Antibody Fv variants against human Protocadherin-16

The target was a cadherin domain of human Protocadherin-16: EQLQYVFSVPEDVAPGTSVGIVQAHNPPGRLAPVTLSLSGGDPRGLFSLDAVSGLLQTLRPLDRELLGPVLELEVRAGSGVPPAFAVARVRVLLDDVNDNSPAF

The starting Fv, numbered sequentially along each chain, was: VH: QVQLVQSGAEVKKPGASVKVSCKGSGYTFTDYFIHWVRQAPGQRLEWIGEINPSSGTTYYNQKFKGRVTLTVDISASTAYMELSSLRSEDTAVYYCARESPRHYGEISLDVWGQGTLVTVSS VL: DVVMTQSPLSLPVTPGEPASISCRSSQSYFPGLVDITVNWYLQKPGQSPQLLIYGNSNRASGVPDRFSGSGSGTDFTLKISRVEAEDVGVYYCMQGKVLPYTFGQGTKVEIK

All structures and binding outcomes here were predictions, with no experimental measurements behind them.

Trial 1 made light-chain Pro31→Leu + Gly32→Ile in CDR-L1. The proline had no consistent target contact, and the glycine only grazed target His25. Computed binding went up, and this variant became the current lead. In a shifted pose, Leu31 formed a backbone hydrogen bond with target His25 and lay against target Val34, Ala77, Gly78, Ala84 and Phe85, while Ile32 met target Leu3, Tyr5 and Ala77. Covering this largely nonpolar patch probably helped, though the two mutations could not be credited separately.

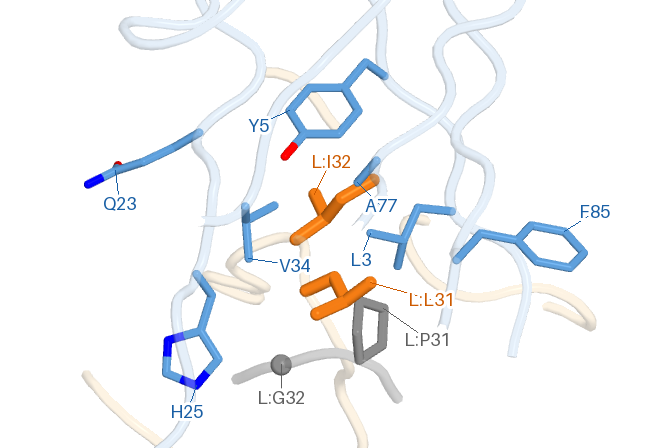
Light-chain Pro31→Leu + Gly32→Ile near target Leu3, His25 and Phe85, with old side chains gray, new ones orange and target residues blue. Dashes in these pictures mark polar contacts in a single prediction; the text counts only contacts that most of the models share.

Trial 2 tested heavy-chain Glu50→Trp + Pro101→Trp. Glu50 had formed salt bridges with target Arg89 and Arg91, and Pro101 had just reached target Leu93. Computed binding fell sharply, and no reliable complex was predicted. Losing the charge pairing was a plausible cause, as was crowding by either tryptophan.

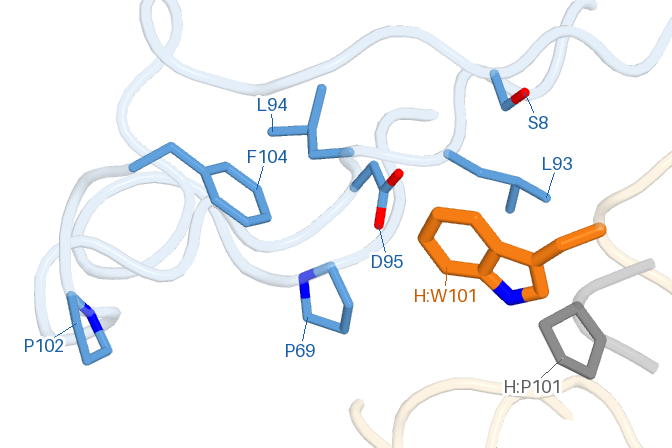
Heavy-chain Pro101→Trp near target Leu93, Leu94 and Asp95.

Trial 3 combined heavy-chain Phe33→Tyr + Glu99→Tyr. Phe33 had rested against target Val70 and Arg91, and Glu99 had made a salt bridge with that same arginine. The pair sent computed binding far down. The Fv could not be placed with confidence, but a neutral ring in place of Glu99 would have deprived the arginine of a countercharge, which may have contributed.

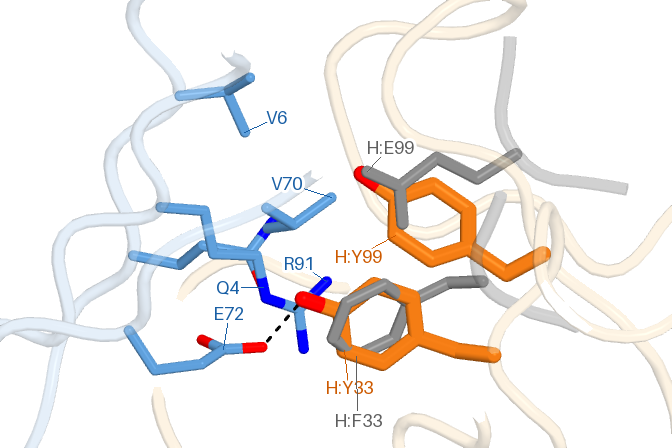
Heavy-chain Phe33→Tyr + Glu99→Tyr near target Val70, Glu72 and Arg91.

Trial 4 made heavy-chain Gly105→Ala in CDR-H3, where the glycine had skimmed target Gln4, Tyr5 and Val6. Computed binding stayed about level, so the lead was kept. Alanine brushed the same residues and target Phe7, while light-chain Leu31 lost contact with target Ala77 and Gly78. The methyl group seemed to fit without burying much surface.

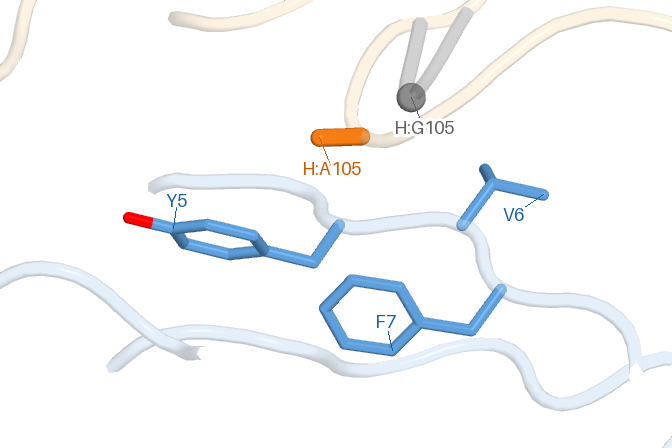
Heavy-chain Gly105→Ala beside target Tyr5, Val6 and Phe7.

Trial 5, light-chain Val34→Ala, shortened a side chain that had leaned on target Leu3. There was little change in computed binding, and valine stayed. Alanine made only faint contact with the leucine, suggesting that this interaction contributed little.

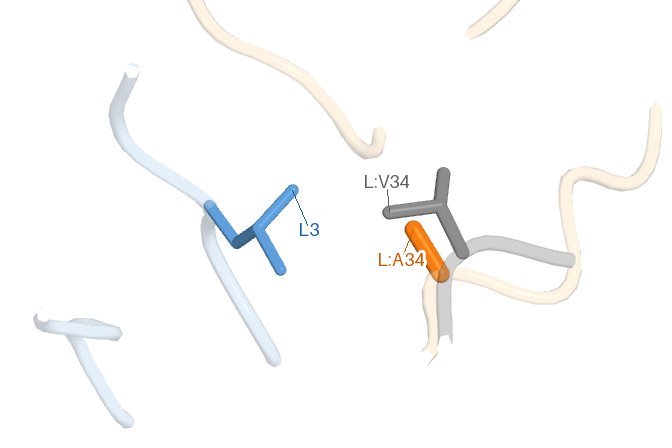
Light-chain Val34→Ala beside target Leu3.

Trial 6 paired heavy-chain Glu99→Ala + light-chain Lys97→Thr. Glu99 had bridged to target Arg91, while Lys97 had lain along target Gln4 and Tyr5, sharing a backbone hydrogen bond with Gln4. Computed binding dropped steeply, leaving no trustworthy pose. Both large and small replacements for Glu99 had now accompanied large losses. That pointed to its charge, although neither had been tested alone.

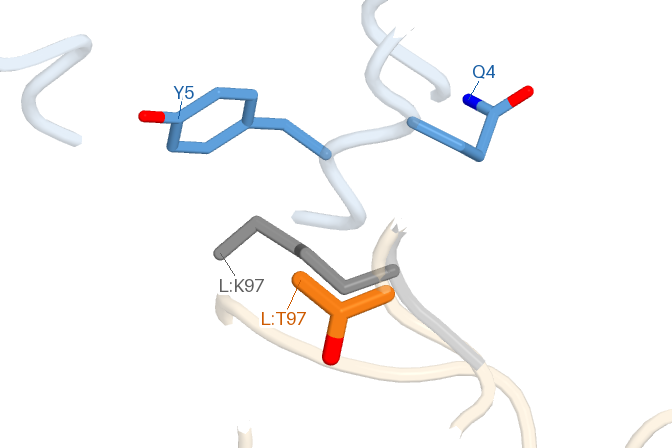
Light-chain Lys97→Thr, laid onto the earlier design's pose, near target Gln4 and Tyr5.

Trial 7 introduced heavy-chain Asp31→Tyr + light-chain Tyr29→Lys. Asp31 had formed a salt bridge with target Arg64 and touched target Pro69, and Tyr29 had contacted target His25. Computed binding went down. The new tyrosine kept the proline contact without the salt bridge, and the lysine found no lasting partner. The backbone bond to target His25 also passed from light-chain Leu31 to Leu33. Either mutation could have caused the decline.

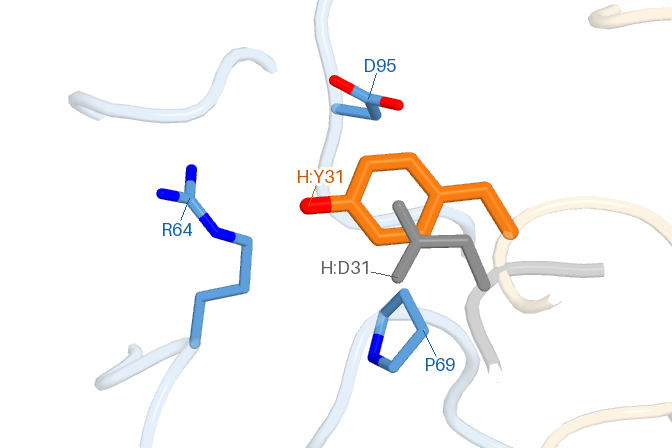
Heavy-chain Asp31→Tyr near target Arg64, Pro69 and Asp95.

Trial 8 made light-chain Ser61→Lys in CDR-L2, at a serine in marginal contact with target Phe104. Computed binding held steady, and the mutation was not kept. Lysine reached target Ser101 and formed a backbone hydrogen bond with Phe104, while heavy-chain Arg102 also bonded to Ser101. These contacts lay at the end of the target chain, where flexibility may have limited their value.

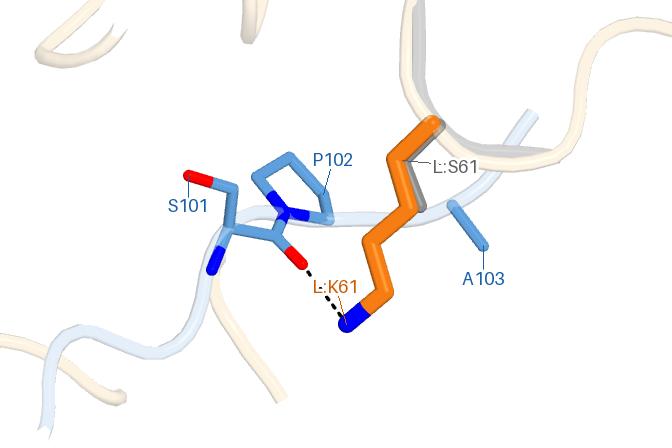
Light-chain Ser61→Lys, with the old binder laid onto the new pose, near target Ser101, Pro102 and Ala103.

Trial 9 tested heavy-chain Arg102→Tyr + Ile107→Thr. In the current lead, Arg102 had no regular partner on the target, whereas Ile107 sat against target Gln4 and Val6. Computed binding declined. Tyr102 was likewise unengaged, and Thr107 scarcely reached Val6. The smaller, more polar threonine probably gave up useful hydrophobic contact, though an indirect effect of replacing the arginine remained possible.

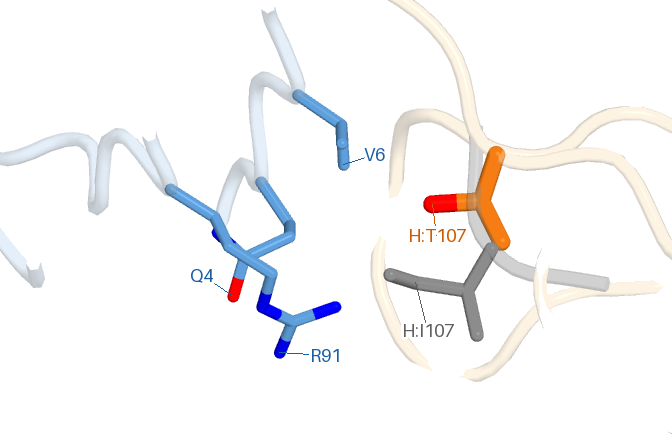
Heavy-chain Ile107→Thr near target Gln4, Val6 and Arg91.

Trial 10 combined light-chain Ile32→Tyr + Leu99→Trp. Ile32 had contacted target Leu3, Tyr5 and Ala77, and Leu99 had held target Gln2 through packing and a backbone hydrogen bond. The result was lower computed binding. Trp99 preserved the Gln2 interactions. Tyr32 lost Tyr5, added target Ala24, His25 and Ala86, and took over the His25 backbone bond from light-chain Leu31. Light-chain Asp1 bonded to target Glu1, bringing like charges close. The bulkier rings may have fitted less well despite their wider reach.

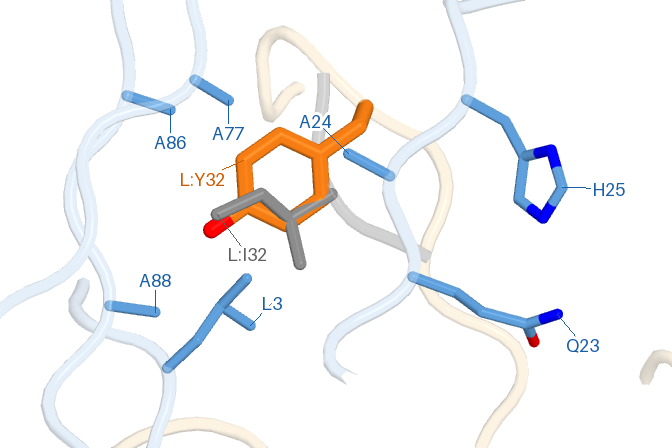
Light-chain Ile32→Tyr among target Leu3, Ala24, His25, Ala77 and Ala86.

Trial 11 made light-chain Thr37→Arg, at a CDR-L1 position without stable target contact. Computed binding rose, and Arg37 joined the current lead. The arginine did not engage the target either, although light-chain Leu99 gained contact with target Arg89. An effect on loop shape was possible, but the contacts did not clearly explain the gain.

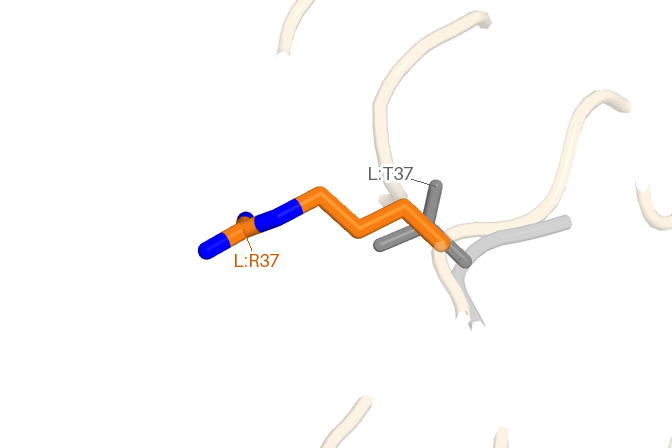
Light-chain Thr37→Arg, with no target residue near enough to be drawn.

Trial 12, light-chain Phe30→Leu, replaced a ring that had only brushed target Pro27. Computed binding went down. Leucine lightly touched target Glu1 and Pro27, while neighbouring light-chain Leu31 lost its Pro27 contact and ceded the target His25 backbone bond to light-chain Leu33. This rearrangement of the loop may have mattered more than the direct contacts at position 30.

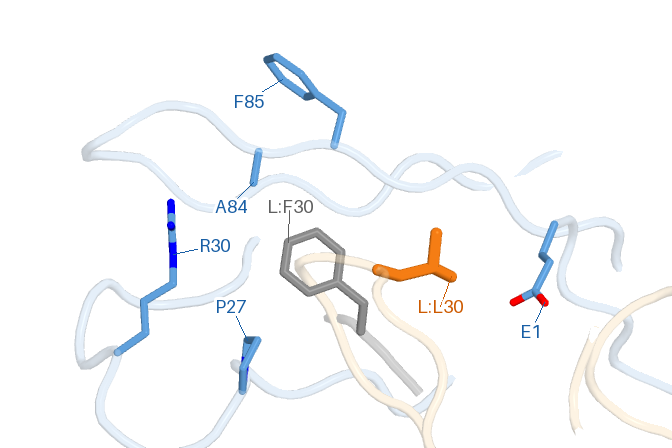
Light-chain Phe30→Leu near target Glu1, Pro27 and Phe85.

Trial 13 introduced heavy-chain His103→Tyr + Gly105→Tyr. His103 had lain against target Val6 and Phe7 and hydrogen-bonded to target Ser8, and Gly105 had skirted target Gln4 to Val6. A large fall in computed binding followed. Tyr103 touched Ser8 without the hydrogen bond, and Tyr105 met Phe7. Loss of the histidine's interactions, excess bulk beside the target strand, or both could have been responsible.

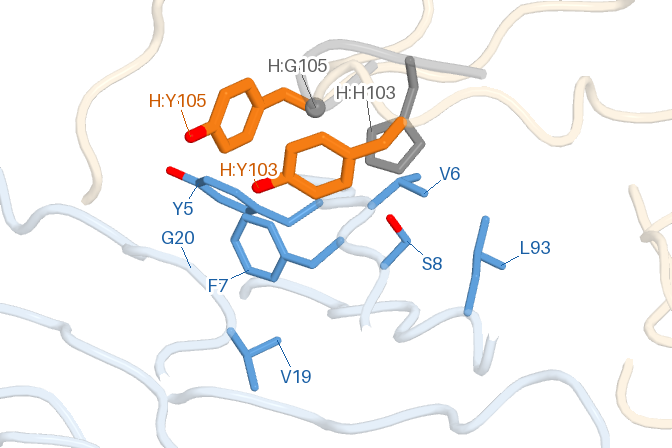
Heavy-chain His103→Tyr + Gly105→Tyr along target Val6, Phe7 and Ser8.

Trial 14 paired heavy-chain Tyr104→Gly + light-chain Ile32→Leu. Tyr104 had made no persistent contact, while Ile32 had touched target Leu3, Tyr5 and Ala77. Computed binding went up, and both mutations entered the current lead. Gly104 remained unengaged, and Leu32 kept Leu3 and Ala77 but lost Tyr5. With no contacts gained, the reason was unclear; a more relaxed CDR-H3 or a better-fitting leucine were both possible.

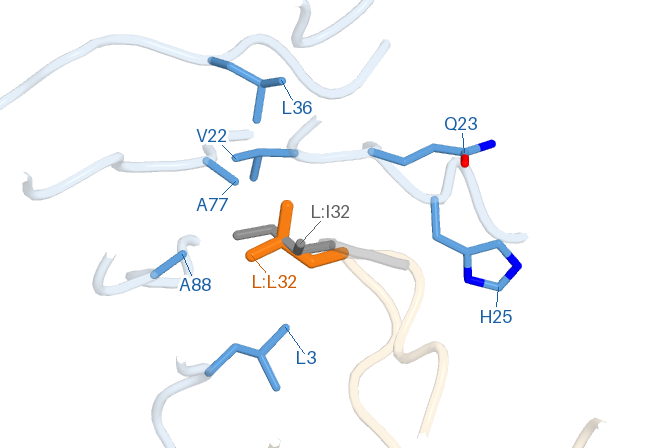
Light-chain Ile32→Leu near target Leu3, Val22, Leu36 and Ala77.

Trial 15 made light-chain Lys97→Gln in CDR-L3. The lysine had bonded to the backbone of target Gln4 and rested on target Tyr5. Computed binding was essentially unchanged, and lysine stayed. Glutamine kept the hydrogen bond but lost the tyrosine contact, and several CDR-L1 contacts were exchanged. Position 97 appeared to work mainly through its backbone, with little need for positive charge.

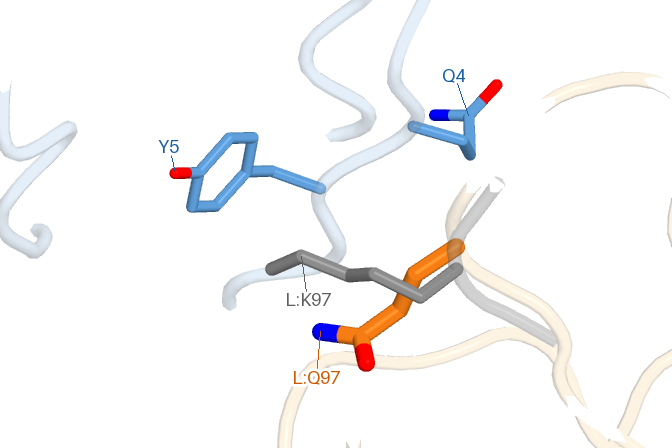
Light-chain Lys97→Gln beside target Gln4 and Tyr5.

Trial 16 tested light-chain Phe30→Ile + Leu33→Tyr. Phe30 had grazed target His25 and Pro27, and Leu33 had lain against target Gln23 with a backbone hydrogen bond. Computed binding hardly moved, and neither mutation was kept. Ile30 reached target Ala86, while Tyr33 retained Gln23 and added His25. Unlike in trial 12, light-chain Leu31 kept its backbone bond, perhaps explaining why losing the phenylalanine was tolerated here.

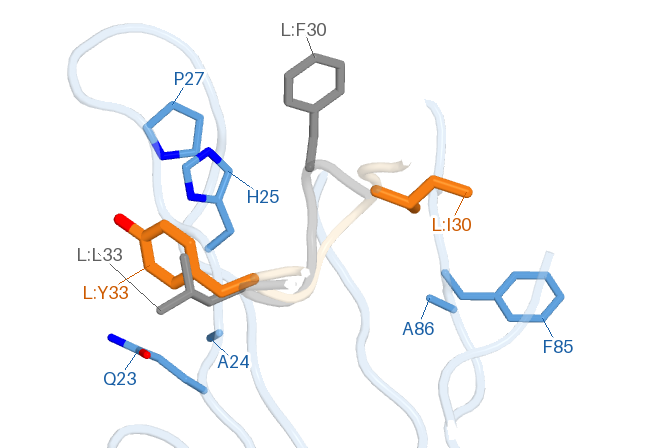
Light-chain Phe30→Ile + Leu33→Tyr near target Gln23, His25, Pro27 and Ala86.

Trial 17 made heavy-chain Phe33→Lys, where the ring had sat against target Glu72 and Arg91. Computed binding went far down, and no dependable pose emerged. Although lysine could in principle pair with the glutamate, it probably removed a flat packing surface and put positive charge beside the arginine.

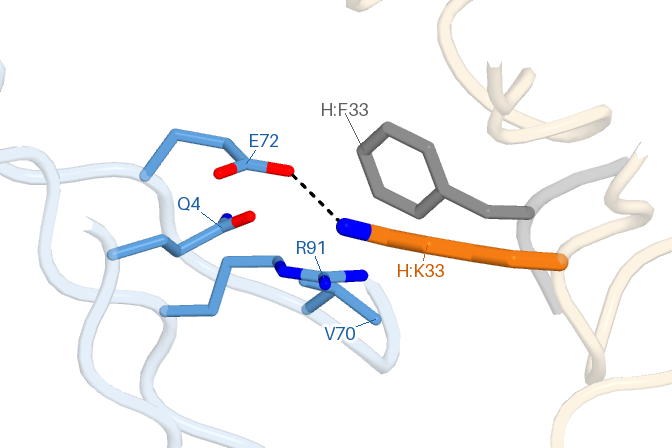
Heavy-chain Phe33→Lys near target Val70, Glu72 and Arg91.

Trial 18, light-chain Leu32→Gly, removed a side chain that had contacted target Leu3 and Ala77. Computed binding decreased, so leucine stayed. Glycine made a backbone hydrogen bond with target His25 but lost the nonpolar contacts, and light-chain Leu33 let go of target Gln23. This single mutation supported a role for the side chain at position 32, probably in covering the patch and positioning the loop.

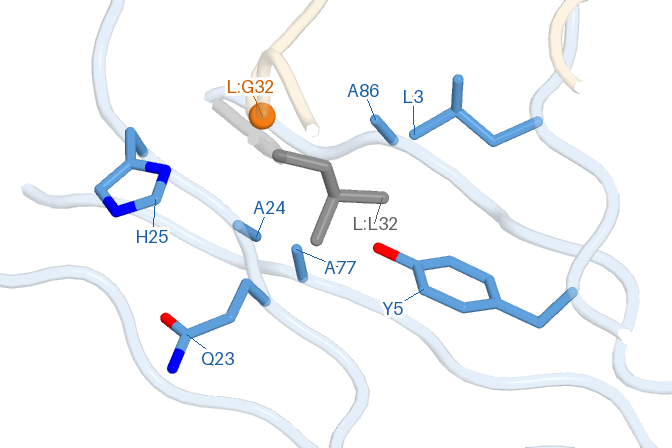
Light-chain Leu32→Gly near target Leu3, Gln23, His25 and Ala77.

The highest-ranked design was the trial 14 variant, which differed from the start by light-chain Pro31→Leu + Gly32→Leu + Thr37→Arg and heavy-chain Tyr104→Gly. Its computed binding was far above that of the starting Fv, and its interface was predicted with moderate confidence.

Its sequence was: VH: QVQLVQSGAEVKKPGASVKVSCKGSGYTFTDYFIHWVRQAPGQRLEWIGEINPSSGTTYYNQKFKGRVTLTVDISASTAYMELSSLRSEDTAVYYCARESPRHGGEISLDVWGQGTLVTVSS VL: DVVMTQSPLSLPVTPGEPASISCRSSQSYFLLLVDIRVNWYLQKPGQSPQLLIYGNSNRASGVPDRFSGSGSGTDFTLKISRVEAEDVGVYYCMQGKVLPYTFGQGTKVEIK

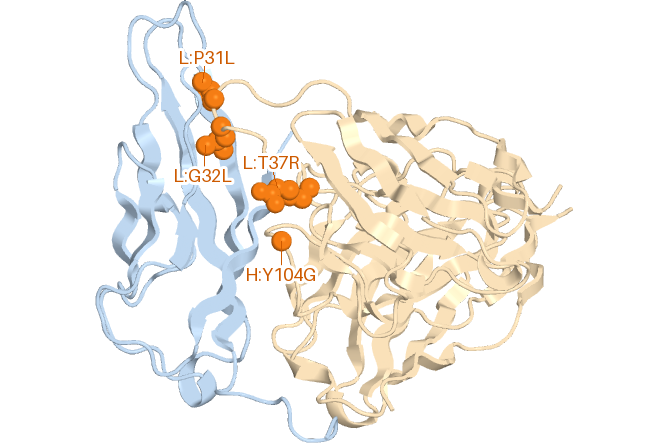
The whole final complex, with the target pale blue, the binder pale orange and side chains that differ from the start as orange spheres.

Overall, the predictions favored acidic heavy-chain residues facing the target's arginines: Glu50 and Glu99 at the Arg89 and Arg91 patch, and Asp31 at Arg64. They also favored keeping heavy-chain Phe33 as an aromatic surface against target Arg91, with hydrogen-bonding His103, a small residue at 105 and hydrophobic Ile107 along the target strand from Gln4 to Ser8. Most of these preferences were inferred from paired mutations.

On the light chain, the predictions favored aliphatic side chains at 31 and 32 against the target's nonpolar patch around Leu3, Ala77 and Phe85. The best model also had backbone hydrogen bonds from light-chain positions 31, 33, 97 and 99 to target His25, Gln23, Gln4 and Gln2, respectively. Light-chain Arg37 was favored without steady target contact, as was heavy-chain Gly104 when introduced with light-chain Leu32. The predictions argued against removing the acidic residues, placing lysine at heavy-chain 33, putting leucine at light-chain 30 or glycine at light-chain 32, and adding pairs of bulky aromatics within the interface. Extra contacts at the target's C-terminal end brought no computed benefit.